The binder covers a patch on a bacterial cytochrome c domain-containing protein, where a short helical stretch, rich in glycine and basic residues, lies beside a loop bearing an exposed leucine and acidic side chains.

The target sequence: MKFVKFASIFAALLLLAGTAQGFDPEAGDGAKGKDDVMKCRGCHDGTKTAKLNPGGKTKKQWTRFFEADQKKLVAKHADWASFALNNDQLQNIHRFLIERALDSDKPQTCD

The starting binder, a 77-residue minibinder: SDNFSKAELKEIMEAIVEIMDNPLPGEDMRAALKALVEKFGSSRLEEIYREMKAAGASANEILYEQHRALRREYEAQ

Backbone model:
């Protein structure tokens, strides 16, 4: 029952974890999010609408925009579906934002 | 102005984040902002509160600017 059974159970659990669906607030790659967030900056440029300011919200405030199937983002953007952002891209954008949030180690401010 | 240590500045900034993360409706939120200023006795927090409130800023906008000002002082030390 020793090491071989533990390895099999461990591998099965890891495989099940890889089938998660929907938005995962703990996932994402912030470097890819820097590129993916450019879709937001097309309007959030300080002229058409308020400049995208990652340091202007807390990590939790940002996360609330992306959780619950992006309900807050949908409510504020007509034609949200037209941006064609998949869950991976949304997780990347979210990671980029919270890494630069007000209460992060490296907040990005307008200064 | 105020003579807060780095540890005290961090405590105030964390209190600000807690309020931002747990927003209260209307008058309760204004009471929380006043309580924040009174608890720490910060002239900088009080000045930002008074000026921005007079200019019609929201509670979240005031808290953001208060945190930003303290963050600058924290990093300067």
């Amino acid at each position: 029952m020793k090491f071989v059974k533990f390895a099999s159970i461990f591998a099965a659990l890891l495989l099940l974890a890889g089938t998660a669906q929907g938005f995962d607030p703990e996932a994402g790659d912030g470097a890819k999010g820097k590129d993916d967030v450019m879709k937001c900056r097309g309007c959030h440029d300080g002229t058409k609408t308020a400049k995208l300011n990652p340091g202007g919200k807390t990590k939790k405030q940002w996360t609330r925009f992306f959780e619950a199937d992006q309900k807050k983002l949908v409510a504020k953007h007509a034609d949200w579906a037209s941006f064609a952002l998949n869950n991976d891209q949304l997780q990347n954008i979210h990671r980029f934002l919270i890494e630069r949030a007000l209460d992060s180690d490296k907040p990005q401010t307008c200064d | 102005s105020d003579n807060f240590s780095k540890a005290e500045l961090k405590e105030i900034m964390e209190a600000i984040v807690e309020i931002m993360d747990n927003p209260l409706p209307g008058e309760d939120m204004r009471a929380a902002l006043k309580a924040l200023v009174e608890k720490f006795g910060s002239s900088r927090l009080e000045e930002i509160y008074r000026e921005m409130k007079a200019a019609g800023a929201s509670a979240n906008e005031i808290l953001y600017e208060q945190h930003r000002a303290l963050r600058r002082e924290y990093e300067a030390q």

All structures and outcomes here are model predictions, and none has been checked by experiment.

The binder's helix 1 presents V17, M20 and D21 around target T58, while its helix 4 runs from target Q61 past L102 to D111. Mutations always refer to the binder. Each trial is built on, and compared with, the working design, the best so far.

## Trial 1: position 71

Is R71→M predicted to make a better, worse or equivalent binder? A far worse one. Binder R71, in helix 4, hydrogen-bonds to the backbone of target S104 and D105 and rests against P107. Methionine is long but cannot donate such bonds, which probably explains why the variant has no reliable placement.

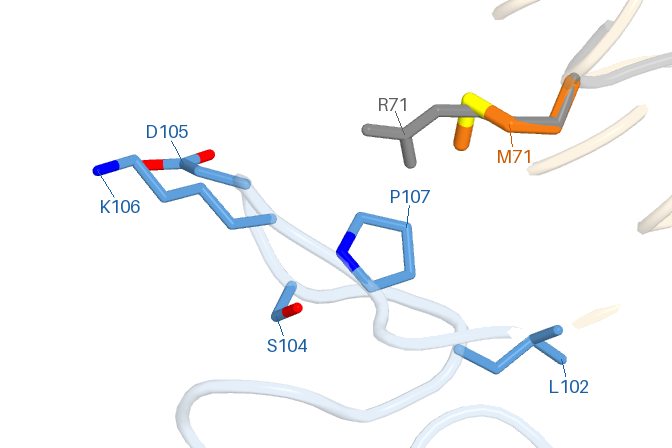
R71→M laid onto the earlier pose near target S104, D105 and P107, with the old side chain gray, the new one orange and target residues blue. Only one of the repeated predictions is pictured each time, with dashes for its possible hydrogen bonds; the description keeps to bonds found in a majority of the models.

## Trial 2: positions 21, 67 and 68

Do D21→Y, H67→L and R68→Y together favour binding or disfavour it? They are predicted to disfavour it strongly. Binder D21 hydrogen-bonds to target T58, binder H67 touches target L102, and binder R68 forms a salt bridge with target D111. Both charged groups disappear and no clear pose remains, but the blame cannot be divided.

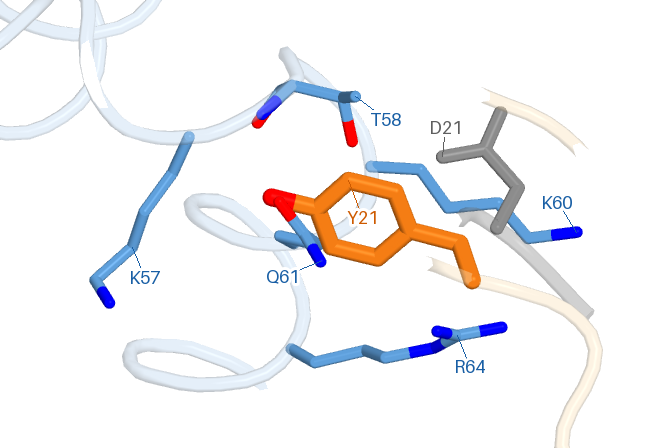
D21→Y laid onto the earlier pose, near target T58, K60 and R64.

## Trial 3: positions 8, 60 and 75

How would E8→Q, N60→Q and E75→D change the interaction? They are predicted to strengthen it. Binder positions 8 and 75 make no lasting contact before or after. In helix 4, Q60 keeps asparagine's hydrogen bond to target Q61, and binder M20 gains a bond to Q61 through its own backbone. The longer amide may fit better, though it is not tested alone. All three mutations enter the working design.

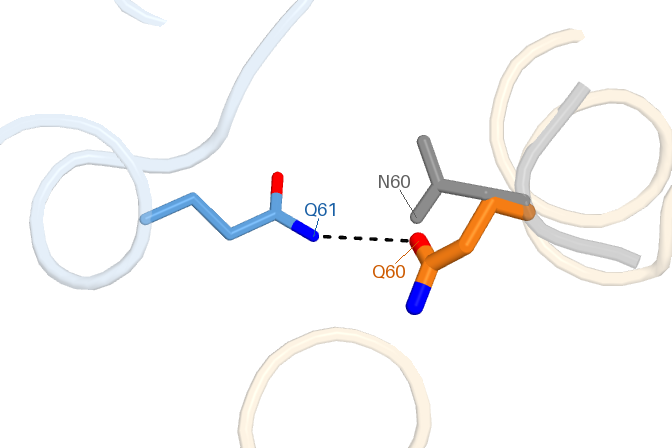
N60→Q beside target Q61.

## Trial 4: position 21

Which should bind more tightly, the D21→E variant or the working design? The working design, by a wide predicted margin. Besides bonding to target T58, binder D21 lies against target K60, and its backbone bonds to target R64. Glutamate keeps the charge, yet no dependable complex emerges. Its extra carbon may overshoot T58 or bring the charge nearer the target's acidic D103.

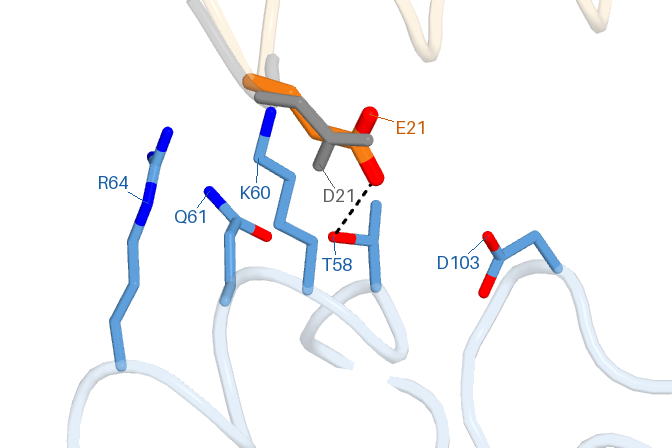
D21→E among target T58, K60, R64 and D103.

## Trial 5: positions 21, 22 and 64

Is combining D21→E, N22→Y and Y64→H likely to harm binding? Yes, severely, by prediction. Binder N22 has no regular partner, while binder Y64 covers target G56 and L102. The variant cannot be placed with confidence. D21→E does that alone, so little is learned about its companions.

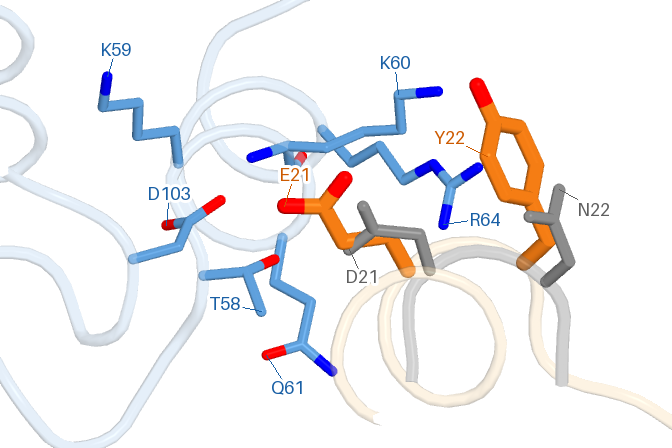
D21→E and N22→Y laid onto the earlier pose, near target T58, K60 and R64.

## Trial 6: positions 20, 64 and 68

In what direction, if any, would M20→T, Y64→L and R68→K move predicted binding? Sharply downward, with no settled pose. Binder M20 and Y64 both lean on target L102, and M20 also reaches target T58. Shortening both may strip too much cover from that leucine. Binder R68 has no persistent contact in this working design, making it a less obvious cause.

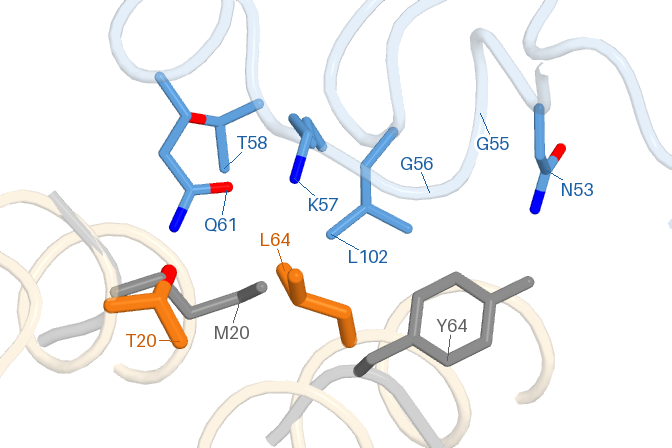
Y64→L and M20→T laid onto the earlier pose, near target G56, T58 and L102.

## Trial 7: position 21

Would D21→N give a better, worse or equivalent binder? A much worse one is predicted, with its position left uncertain. Asparagine keeps the size and removes a negative charge close to target D103, which might seem helpful. But target K60 and R64 are also nearby and probably favour that charge. With trial 4, this suggests that both aspartate's length and its charge matter.

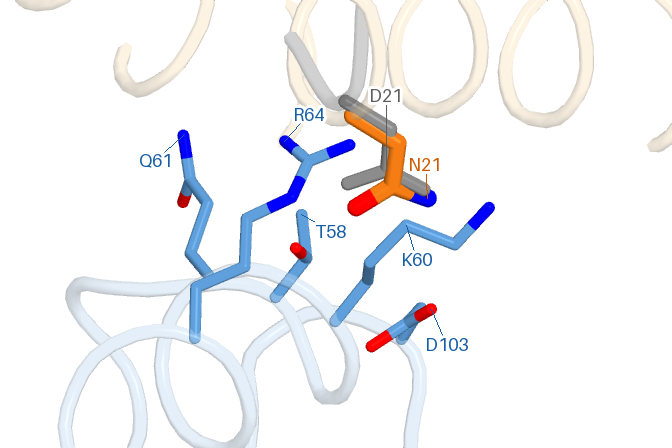
D21→N among target T58, K60, R64 and D103.

## Trial 8: positions 17, 60 and 71

Does the set V17→H, Q60→L and R71→V favour binding? It heavily disfavours it in the prediction, and no trustworthy pose appears. Histidine may crowd the spot where binder V17 meets target T58 and D103. Neither leucine nor valine can make the side-chain hydrogen bonds of binder Q60 and R71, and losing that arginine is already costly alone.

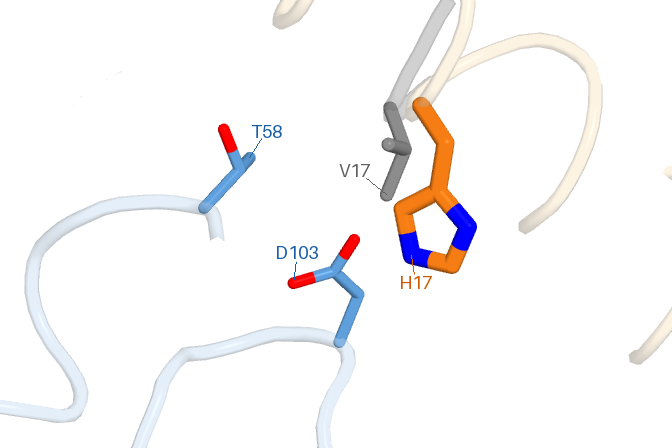
V17→H laid onto the earlier pose, near target T58 and D103.

## Trial 9: position 67

How would H67→P alter the interaction? It is expected to weaken it greatly, leaving no definite binding mode. Binder H67 sits against target L102 from within helix 4. Proline lacks the backbone NH that a helix needs, so the cost may reflect a distorted helix as much as a lost contact.

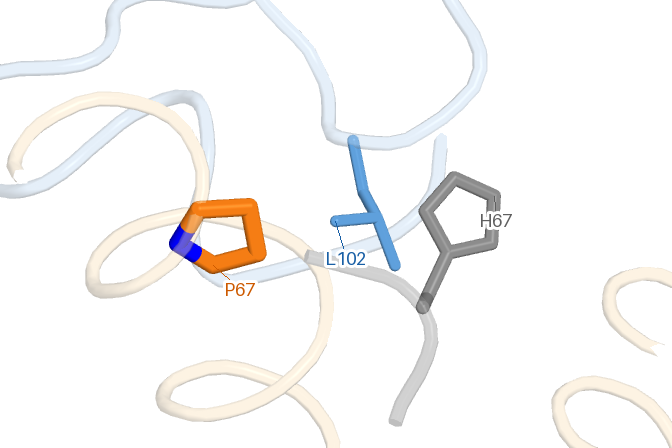
H67→P laid onto the earlier pose, beside target L102.

## Trial 10: position 24

Between the L24→M variant and the working design, which is predicted to bind more tightly? The variant. Neither side chain at this loop position holds a contact with the target. Elsewhere, binder Q60 gains a hydrogen bond to the backbone of target G56, and binder Y64 now touches target G55. The effect seems indirect, perhaps a small shift in how the helices sit. M24 is carried forward.

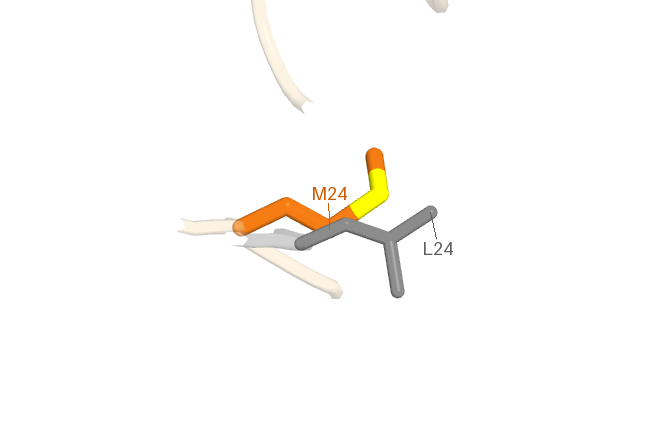
L24→M, with no target residue close enough to be drawn.

## Trial 11: positions 22, 60 and 71

Are N22→I, Q60→M and R71→Y likely to be harmful together? Yes, the predicted harm is large, and the pose is unresolved. Methionine cannot reproduce binder Q60's bonds to target G56 and Q61, and tyrosine is a poor substitute for arginine against the backbone of target S104 and D105. Either loss could suffice; binder N22 has no stable contact to lose.

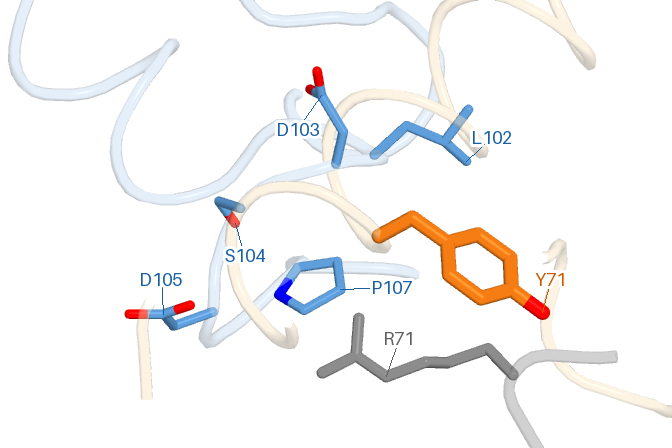
R71→Y laid onto the earlier pose, near target S104, D105 and P107.

## Trial 12: positions 23, 60 and 67

Which way, if any, would P23→A, Q60→R and H67→R move binding? Far downward, the model predicts. The binder adopts a different pose, in which its loop position 23 grazes target K76 instead of R64 and its R60 finds no partner. Binder R67 trades target L102 for a bond to the G56 backbone and a salt bridge with D111. These new polar contacts apparently do not repay the lost arrangement.

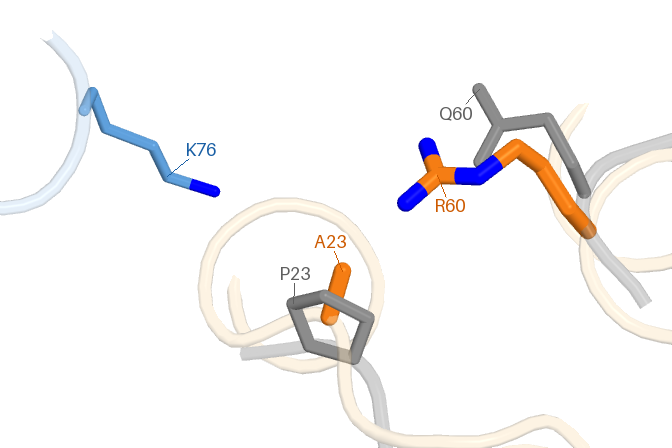
Q60→R and P23→A, with the old binder laid onto the new pose and target K76 drawn.

## Trial 13: positions 22, 23 and 60

Do N22→E, P23→Y and Q60→L make the binder better, worse or equivalent? Far worse, as computed, with no convincing placement. Binder N22 and P23 contribute little directly, P23 only brushing target R64. Leucine's inability to hydrogen-bond to target G56 and Q61 is a plausible cause, though the changes around the loop may also count.

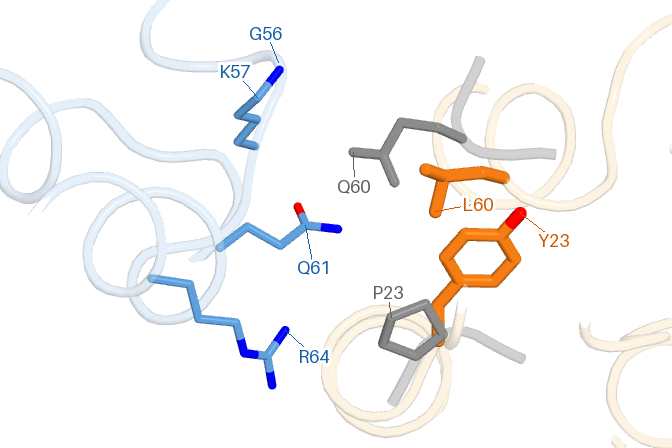
Q60→L and P23→Y near target G56, Q61 and R64.

## Trial 14: positions 20, 60 and 67

Is binding favoured or disfavoured by M20→Y, Q60→R and H67→Y? Strongly disfavoured, in prediction, and the complex is poorly defined. Two bulky rings replace binder residues that touch target L102, while arginine replaces the amide bonded to target G56 and Q61. Crowding, or a positive charge facing a basic stretch, could be responsible.

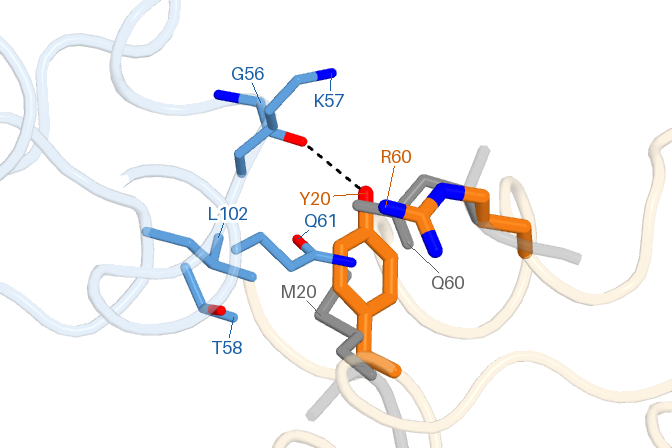
M20→Y and Q60→R near target G56, T58, Q61 and L102.

## Trial 15: positions 60, 64 and 67

What would Q60→W, Y64→L and H67→Y do to the interaction? They would weaken it, by prediction. Binder W60 only skims target Q61, without glutamine's bonds. Binder L64 keeps target L102 but loses G55 and G56, and binder V17 leaves target T58. Binder Y67 adds target D103 to its L102 contact and binder R68 bonds to the target's G55 backbone, but these gains seem insufficient.

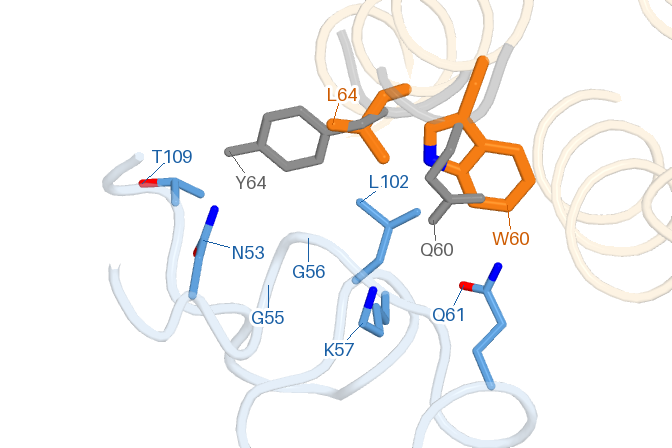
Y64→L and Q60→W near target G55, G56, Q61 and L102.

## Trial 16: positions 21, 60 and 68

Does the variant with D21→Y, Q60→S and R68→T bind more tightly, or does the working design? The working design is predicted to be far ahead, and the variant has no assured pose. Tyrosine removes the sensitive aspartate beside target T58. Serine is probably too short to span target G56 and Q61, and threonine may fall short of target T109, which binder R68 now touches.

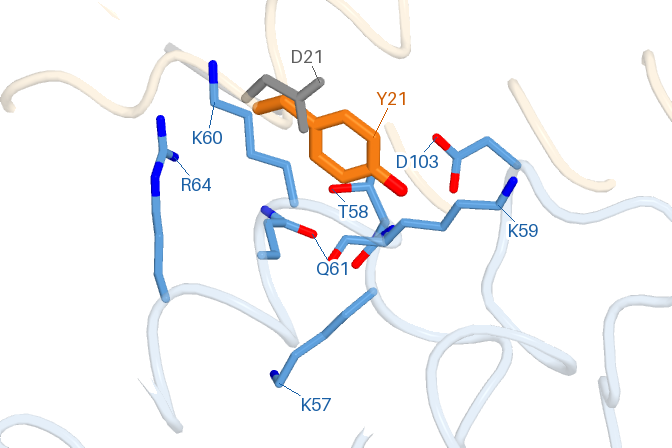
D21→Y laid onto the earlier pose, near target T58, K60 and R64.

## Trial 17: positions 23, 33 and 64

Are P23→G, L33→A and Y64→V likely to harm binding? No, they are predicted to help. Binder G23 still brushes target R64, and position 33, in helix 2, stays off the interface. Binder V64 gives up target G55 but keeps G56 and L102, while binder M20 now settles against target Q61. A compact side chain or a looser loop may permit a closer fit, but neither is isolated. All three mutations join the working design.

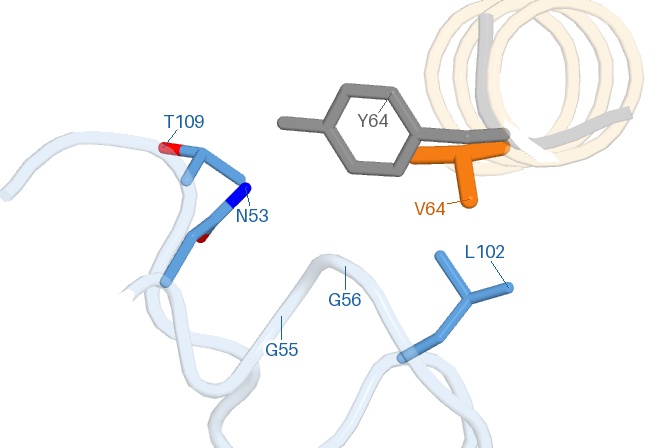
Y64→V near target G55, G56 and L102.

## Trial 18: position 64

In which direction, if any, would V64→H shift predicted binding? Downward. Histidine keeps target G56 and L102, touches G55 and hydrogen-bonds to its backbone, yet binder M20 no longer nestles against target Q61. The polar ring may suit L102 less well or disturb the neighbouring fit, at a cost the added bond does not cover.

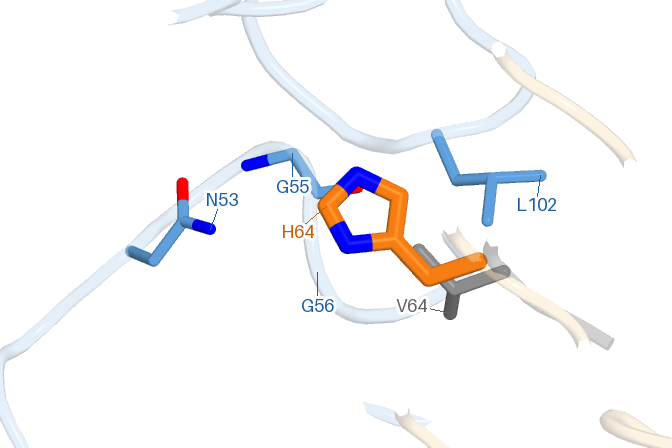
V64→H near target G55, G56 and L102.

## Trial 19: positions 20, 25 and 67

Is a binder with M20→Y, P25→E and H67→Y better, worse or equivalent? Much worse, the prediction says. Binder Y20 still meets target T58, Q61 and L102, though its backbone bond moves from Q61 to R64. Binder Y67 keeps target L102, and loop position 25 remains out of contact. Binder R68 gains a bond to the target's G55 backbone, while binder V17 loses target T58. The rings may displace helix 1, but these modest changes do not fully explain so large a drop.

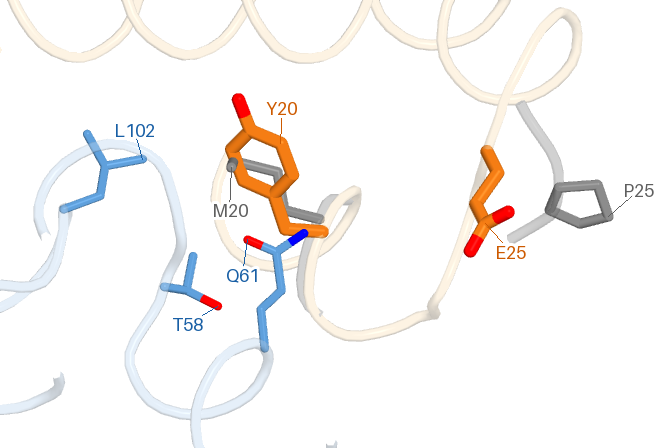
M20→Y and P25→E, with target T58, Q61 and L102.

## What the target wants

The best design comes from trial 17 and carries E8→Q, P23→G, L24→M, L33→A, N60→Q, Y64→V and E75→D. It is predicted to bind far better than the starting design, with a confidently modelled interface.

Its sequence: SDNFSKAQLKEIMEAIVEIMDNGMPGEDMRAAAKALVEKFGSSRLEEIYREMKAAGASAQEILVEQHRALRREYDAQ

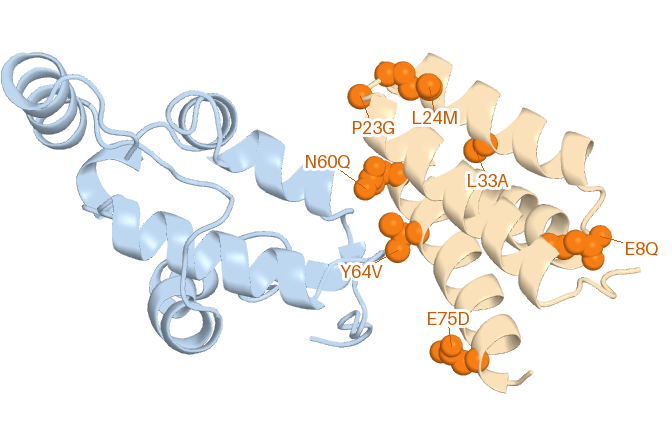
The final complex, with the target pale blue, the binder pale orange and side chains that differ from the start as orange spheres.

The predictions most clearly favour two polar anchors on the binder: aspartate at 21, beside target T58, K60 and R64, and arginine at 71, bonded to the backbone of target S104 and D105. Glutamine at binder 60 suits target G56 and Q61, although every substitution there comes with other mutations.

Between these, the predictions favour moderately sized side chains: binder M20, V64 and H67 around target L102, and binder V17 against target T58 and D103. Valine outperforms histidine at 64 despite touching less of the target.

They argue against lengthening or neutralising binder D21, replacing R71, putting proline at 67, and combinations that place tyrosine at both 20 and 67. An extra hydrogen bond or salt bridge is no guarantee of a predicted gain, while a change away from the interface, as at binder 24, can bring one.